Engineer: A methionine on one of the target's helices meets a heavy-chain tyrosine in our starting antibody Fv. The target is a Polyangiaceae protein containing a class 1 helix-hairpin-helix DNA-binding motif.

Target sequence: MLDGGIADAEVPATAVLPDGRVVLNLASAEDLRRLPGIGPTKAAGILALRMKLKRFRKIEDLRRVKGIGRRSLERLRPLCVVDPP

Starting design: VH: EVQLVESGGGLVQPGGSLRLSCAASGFTLSNYVIHWVRQAPGKGLEWVAYIFPKFDLTSYADSVKGRFTISADTSKNTAYLQMNSLRAEDTAVYYCARAPPSRLGIELYWGQGTLVTVSS VL: DIQMTQSPSSLSASVGDRVTITCRASQSIYSALAWYQQKPGKAPKLLIYSASSLQSGVPSRFSGSRSGTDFTLTISSLQPEDFATYYCQQNYEGPGTFGQGTKVEIK

This is the structural model for those sequences.
Amino acid sequence: MLDGGIADAEVPATAVLPDGRVVLNLASAEDLRRLPGIGPTKAAGILALRMKLKRFRKIEDLRRVKGIGRRSLERLRPLCVVDPP
Amino acid sequence: EVQLVESGGGLVQPGGSLRLSCAASGFTLSNYVIHWVRQAPGKGLEWVAYIFPKFDLTSYADSVKGRFTISADTSKNTAYLQMNSLRAEDTAVYYCARAPPSRLGIELYWGQGTLVTVSS
Amino acid sequence: DIQMTQSPSSLSASVGDRVTITCRASQSIYSALAWYQQKPGKAPKLLIYSASSLQSGVPSRFSGSRSGTDFTLTISSLQPEDFATYYCQQNYEGPGTFGQGTKVEIK
Repeated sequence: MLDGGIADAEVPATAVLPDGRVVLNLASAEDLRRLPGIGPTKAAGILALRMKLKRFRKIEDLRRVKGIGRRSLERLRPLCVVDPP
Repeated sequence: EVQLVESGGGLVQPGGSLRLSCAASGFTLSNYVIHWVRQAPGKGLEWVAYIFPKFDLTSYADSVKGRFTISADTSKNTAYLQMNSLRAEDTAVYYCARAPPSRLGIELYWGQGTLVTVSS
Repeated sequence: DIQMTQSPSSLSASVGDRVTITCRASQSIYSALAWYQQKPGKAPKLLIYSASSLQSGVPSRFSGSRSGTDFTLTISSLQPEDFATYYCQQNYEGPGTFGQGTKVEIK
């Protein structure tokens, strides 16, 4: 039984919310590759930008990643959050 | 097998210079973030600098800015920490560590450390 | 910068005791916290990542939990090999910062 004490300690921490959205400030490269159009190179670029900025502050920051333009951002917007809600 | 081996530590006088090496094997260094973390005798861990070679991204702790330079030679799979204008408070064991570039990324691999002693 | 305040700075316990160590973050870091074990003369060893996920090869007597900005490492039954200093590190905002450490000594 997972009693009422199913503490956060027993649930694997992931950067993907129950509704499937990816949390940008916690995501690994693997988490990011779940996103459409985000392969290994773009995932690494997102992580490098996150390091440069220390953290993302708004989803529009993603436009600074090579290969993520306005159209790509709009596809990603419903699939991501910057931080957990 | 992933390994990181530090070298280049030693005794140096205040104001002197030293270059530390972090030789990586079992992975391609340029694809990872490499950190230097130091530990003064009997004290805790202090982050010093990182490099993400693929993106030429570096960062330094305030205590070492302007004196230390982190770099990488990808052909030798090795990261370096050039330490100039050394002070007594820089005395520490210096570790290099590999971390993935993730916020939940974990520094999974550490070297054995190399001792730097700065004293008259 | 995000400060990590770790307590206690040291503790003494007997084999078999339940030991808890806490870290408090100066601001929200969500679940982006790691716990390390360091024995004298050795590099730190990762125990817990993402606040509560146990690293491969780490005994199940180690666990981590979070309540807001308070994080706890628990050793359910202290063993002789658990003599070490324990550090937390935030991984939310780069570069990560460490707590000052907790030395665990056997009585």

How should I read the results?

Analyst: Every structure and outcome here is a computed prediction, with no assay behind it. Numbering runs sequentially along each chain, without an antibody scheme. Residues labelled heavy-chain or light-chain are the binder's.

Engineer: Is heavy-chain V33W/R103W an upgrade or a downgrade?

Analyst: A large predicted downgrade. Heavy-chain Val33 in CDR-H1 grazed target Met51, while Arg103 in CDR-H3 lay against target Leu26, near the like-charged Arg50. With both tryptophans, no reliable pose emerges. Their bulk may be responsible, but neither can be singled out.

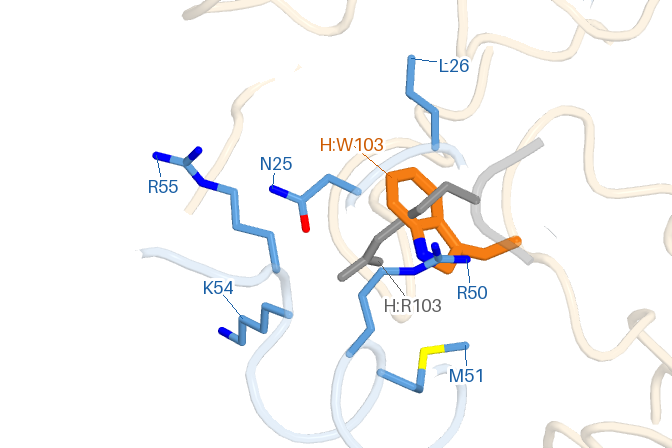
Heavy-chain R103W near target Leu26, Arg50 and Met51, with the old side chain gray, the new one orange and target residues blue. Throughout, dashed lines are the polar contacts of just the one model drawn; the text goes by what most predictions agree on, which may be fewer bonds.

Engineer: Would light-chain Y92H bind better or worse than the incumbent, our best design so far?

Analyst: Far worse, by prediction. This CDR-L3 tyrosine rested on target Asn25, Leu26 and Arg55 and hydrogen-bonded to Asp83. Histidine leaves the pose uncertain, perhaps because its smaller, more polar ring covers that patch poorly.

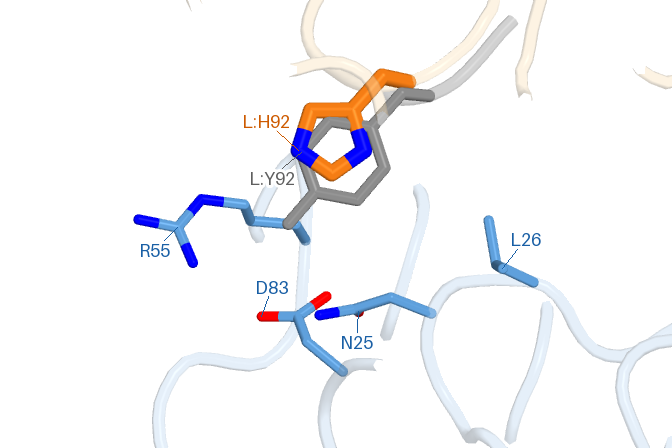
Light-chain Y92H laid onto the earlier pose, with target Asn25, Leu26, Arg55 and Asp83.

Engineer: Would light-chain A32M make the binder better?

Analyst: Probably, yes, and it becomes the incumbent. In CDR-L1, alanine scarcely reached target Leu26, whereas methionine settles against it, plausibly burying more hydrophobic surface. Heavy-chain Leu104 also gains contact with target Met51.

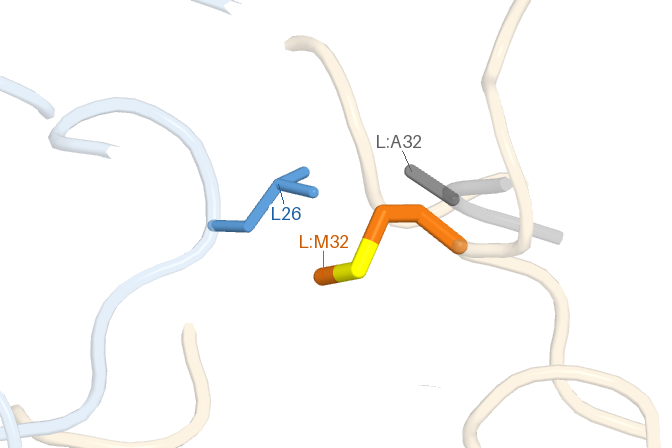
Light-chain A32M beside target Leu26.

Engineer: Is heavy-chain Y50Q a step up or down?

Analyst: A long step down in predicted binding. The CDR-H2 tyrosine both leaned on target Met51 and hydrogen-bonded to its backbone. Glutamine keeps the contact but loses the bond, and the pose moves. The site seems to need tyrosine's reach and ring.

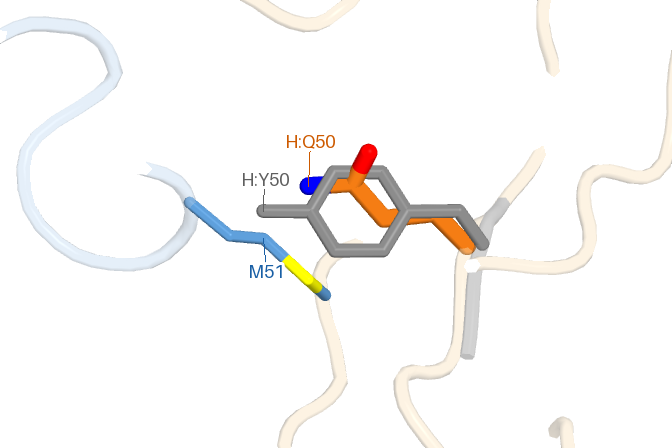
Heavy-chain Y50Q near target Met51, with the old binder laid onto the new pose.

Engineer: How does heavy-chain P53T/P100N compare with the incumbent?

Analyst: It is predicted to bind better, and both substitutions carry forward. Neither position, in CDR-H2 and CDR-H3 respectively, touches the target steadily before or after. However, heavy-chain Ser102 gains a backbone-to-backbone hydrogen bond with target Ala29 and another bond to Glu30. Removing a proline may let a loop resettle, though which one matters is unresolved.

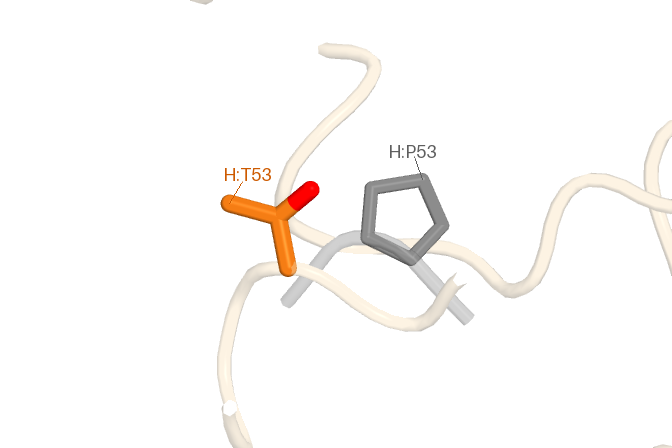
Heavy-chain P53T, with no target residue close enough to draw.

Engineer: Would light-chain Y30F/Y92Q improve things?

Analyst: Probably not; it looks far worse. In CDR-L1, phenylalanine keeps the tyrosine's contact with target Leu26 but loses Pro84. Light-chain Gln92 only brushes target Asn25 and Leu26, where tyrosine sat firmly on Leu26. The pose shifts, and hydrogen bonds vanish from heavy-chain Ser102 to target Glu30 and light-chain Gly94 to target Lys54.

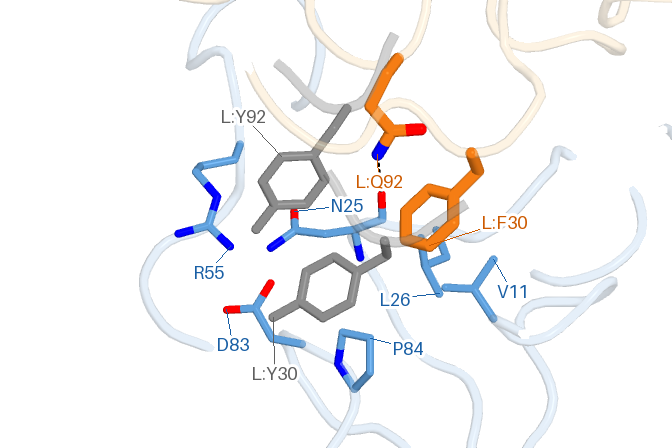
Light-chain Y30F/Y92Q with target Asn25, Leu26 and Pro84.

Engineer: Heavy-chain L104F with light-chain E93D: upgrade or downgrade?

Analyst: A steep downgrade in the predictions. Heavy-chain Leu104 in CDR-H3 covered target Leu47, Ala48 and Met51; phenylalanine meets Arg50 and Met51 instead. Light-chain Glu93 formed a salt bridge with target Arg55, which aspartate, one carbon shorter, fails to keep. Heavy-chain Ser102 also loses its bond to target Glu30. Either substitution could be responsible.

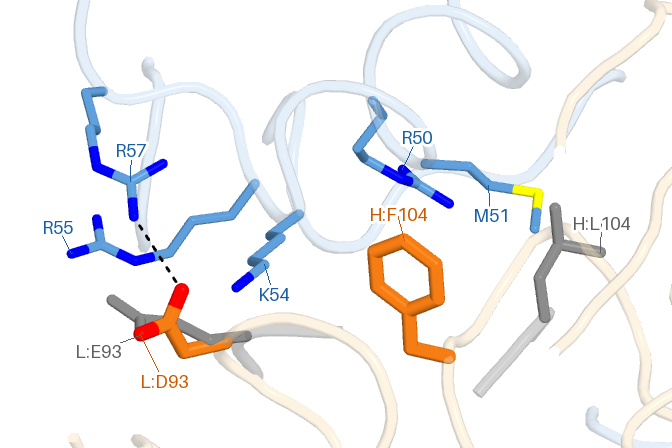
Heavy-chain L104F and light-chain E93D near target Arg50, Met51 and Arg55, with the old binder laid onto the new pose.

Engineer: Would heavy-chain L104P with light-chain S31N bind better or worse?

Analyst: Better, as modelled, so this is the new incumbent. Proline retains target Leu47 and Met51 while giving up Ala48, and may stiffen CDR-H3. In CDR-L1, asparagine rests on target Ala13, which serine hardly reached. This pair alone cannot apportion the credit.

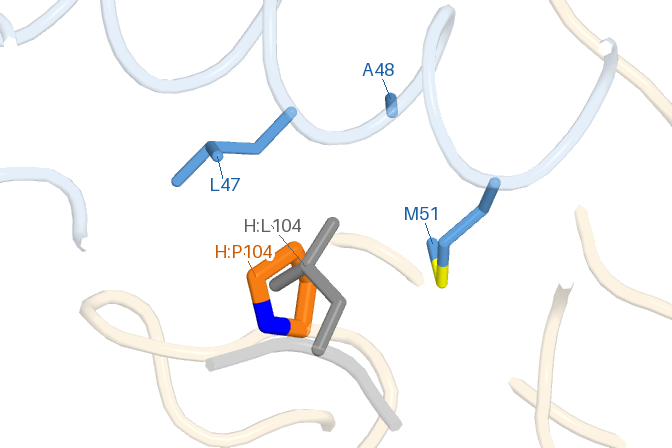
Heavy-chain L104P with target Leu47, Ala48 and Met51.

Engineer: Would heavy-chain Y50V/L57Q help?

Analyst: Probably not; it looks much worse. Heavy-chain Tyr50 now bonds to the backbone of target Ala48 and Lys52, which valine's side chain cannot do; valine keeps only Met51. Also in CDR-H2, glutamine retains target Ala48 but trades Leu49 for Lys52. Heavy-chain Phe55 slips off target Thr41, Val65 and Lys66 toward Ala44. Light-chain Tyr92 regains target Asn25 and Asp83, apparently without compensating.

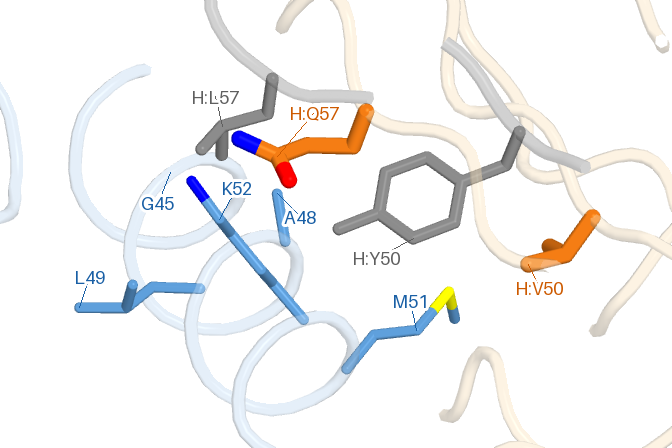
Heavy-chain Y50V/L57Q with target Ala48, Leu49, Met51 and Lys52.

Engineer: Is heavy-chain V33P/F55L a gain or a loss?

Analyst: A large predicted loss. Proline drops valine's contact with target Met51. Phenylalanine spanned target Thr41, Gly45, Val65 and Lys66, but leucine just skims Ala44 and Gly45. A flat ring may suit the shallow surface that a helical glycine leaves. Heavy-chain Tyr50 also loses its bond to target Lys52, and heavy-chain Leu57 leaves target Leu49.

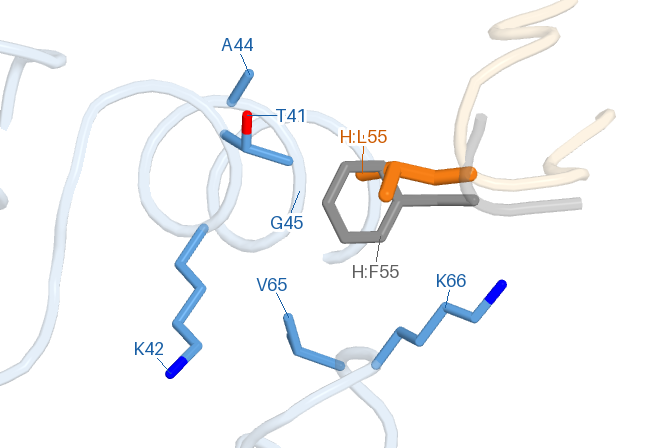
Heavy-chain F55L with target Thr41, Gly45, Val65 and Lys66.

Engineer: Where does heavy-chain S102H with light-chain Y92E stand against the incumbent?

Analyst: Far below it in predicted binding. The serine bonded to target Ala29 and Glu30, and the tyrosine lay on Leu26 and Arg55. The variant has no dependable pose, so its contacts are unknown. Glutamate could be a poor neighbour for target Leu26, but the histidine may contribute too.

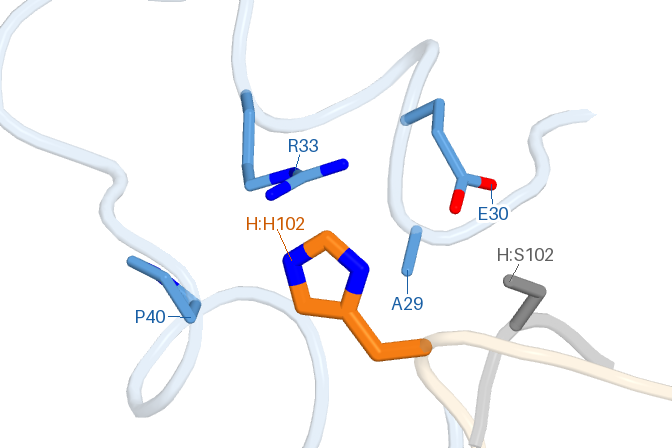
Heavy-chain S102H laid onto the earlier pose, near target Ala29 and Glu30.

Engineer: Would heavy-chain S102K with light-chain Y30F make a better binder?

Analyst: Probably not; it looks far worse, again without a trustworthy pose. Lysine might in principle pair with target Glu30, but it is much longer than the serine that bonded there. Phenylalanine removes the hydroxyl from a ring that covered target Leu26 and Pro84. Their effects cannot be separated.

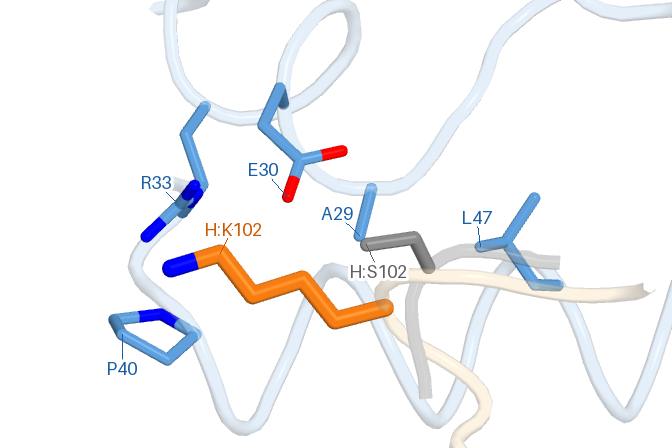
Heavy-chain S102K laid onto the earlier pose, near target Ala29, Glu30 and Arg33.

Engineer: Is heavy-chain S102Y with light-chain P95A an upgrade or a downgrade?

Analyst: A predicted downgrade. Tyrosine keeps the backbone bond to target Ala29 and lies against Ala29, Ala44 and Leu47, but loses Glu30. In CDR-L3, alanine gives up proline's contact with target Met51. The pose shifts: heavy-chain His35 also leaves that methionine, and heavy-chain Tyr50 exchanges its bonds to target Ala48 and Lys52 for one to Met51. The added packing seems not to repay these losses.

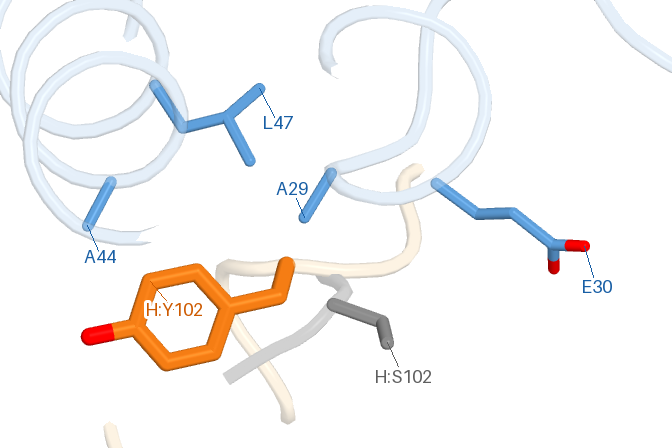
Heavy-chain S102Y with target Ala29, Glu30, Ala44 and Leu47.

Engineer: Would heavy-chain P104L bind better or worse?

Analyst: Worse than the incumbent, by prediction. Leucine adds target Ala44 and Ala48 to proline's Leu47 and Met51, and heavy-chain Lys54 reaches target Thr41, so contacts don't explain the result. Because light-chain Asn31 stays, this reversal isolates a benefit from proline, perhaps its restraint of the loop.

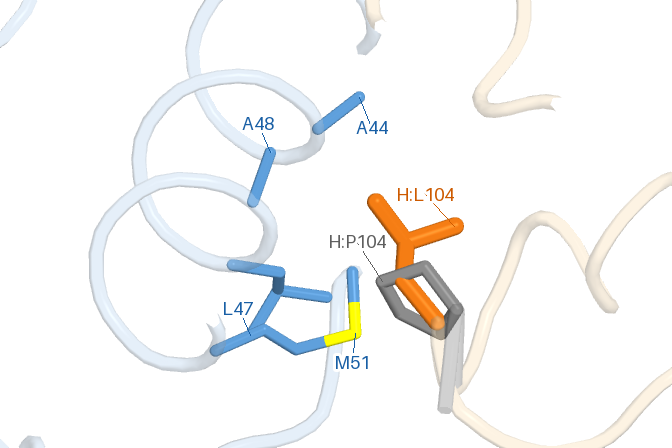
Heavy-chain P104L with target Ala44, Leu47, Ala48 and Met51.

Engineer: Would heavy-chain P104F be an improvement?

Analyst: Probably not; it looks worse. Phenylalanine keeps target Leu47 and Met51 and adds Ala48. But heavy-chain Val33 loses target Met51, and heavy-chain Tyr50 and Ser102 lose bonds to target Lys52 and Glu30, respectively. As with leucine, wider contact may not replace proline's shaping of the backbone.

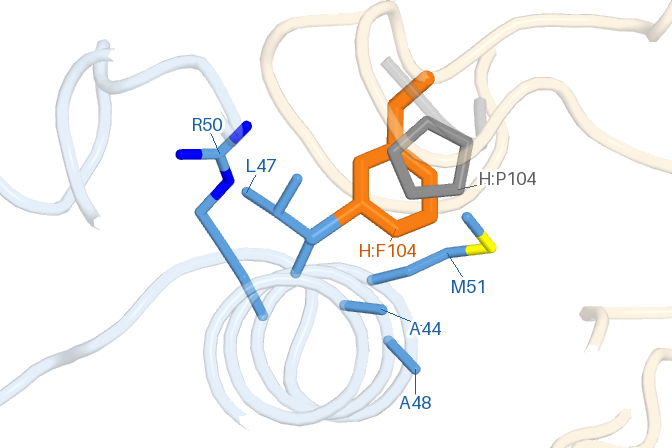
Heavy-chain P104F with target Leu47, Ala48 and Met51.

Engineer: Is heavy-chain G105V a step up or down?

Analyst: Far down, in the predictions. This CDR-H3 glycine grazed target Met51, whereas valine makes no lasting contact. The pose moves, heavy-chain Val33 leaves target Met51, and heavy-chain Ser102 loses both hydrogen bonds. The loop may need glycine's small size or backbone freedom.

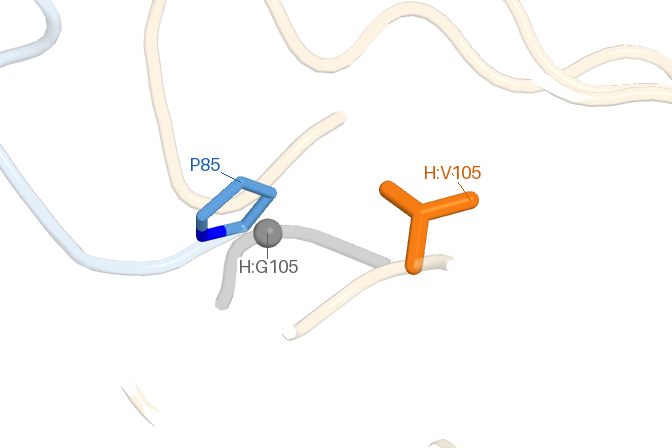
Heavy-chain G105V with target Pro85, the old binder laid onto the new pose.

Engineer: Which design is best overall?

Analyst: The one carrying heavy-chain P53T/P100N/L104P and light-chain S31N/A32M. It is predicted to bind far better than the start, with a confidently modelled interface.

Final design: VH: EVQLVESGGGLVQPGGSLRLSCAASGFTLSNYVIHWVRQAPGKGLEWVAYIFTKFDLTSYADSVKGRFTISADTSKNTAYLQMNSLRAEDTAVYYCARANPSRPGIELYWGQGTLVTVSS VL: DIQMTQSPSSLSASVGDRVTITCRASQSIYNMLAWYQQKPGKAPKLLIYSASSLQSGVPSRFSGSRSGTDFTLTISSLQPEDFATYYCQQNYEGPGTFGQGTKVEIK

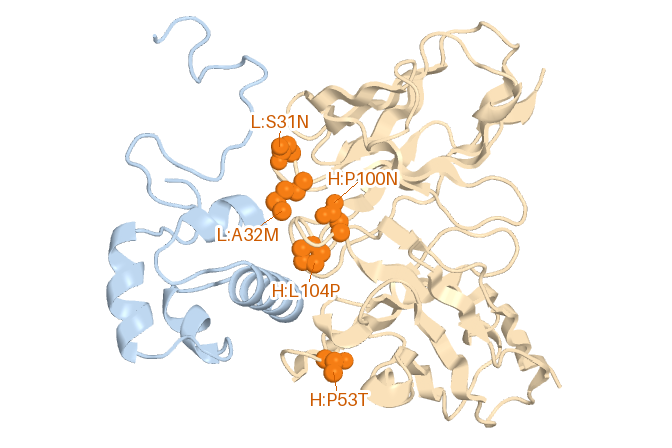
The final complex, target pale blue and binder pale orange, with side chains that differ from the start as orange spheres.

Engineer: What does this target want from a binder?

Analyst: The predictions favor enclosing target Met51 with heavy-chain Val33, His35, Tyr50 and Pro104 and light-chain Pro95, with the tyrosine also bonding to the helix backbone. At target Leu26, they favor light-chain Met32 and tyrosines at 30 and 92.

Judging from combined substitutions, they also lean toward aromatic heavy-chain Phe55 over target Gly45, hydrophobic heavy-chain Leu57 by target Leu49, small heavy-chain Ser102 bonding to target Glu30, and light-chain Glu93, long enough to reach target Arg55.

They argue against shrinking the interface aromatics or enlarging heavy-chain positions 102 to 105. In that loop, shape appears to matter more than extra contact.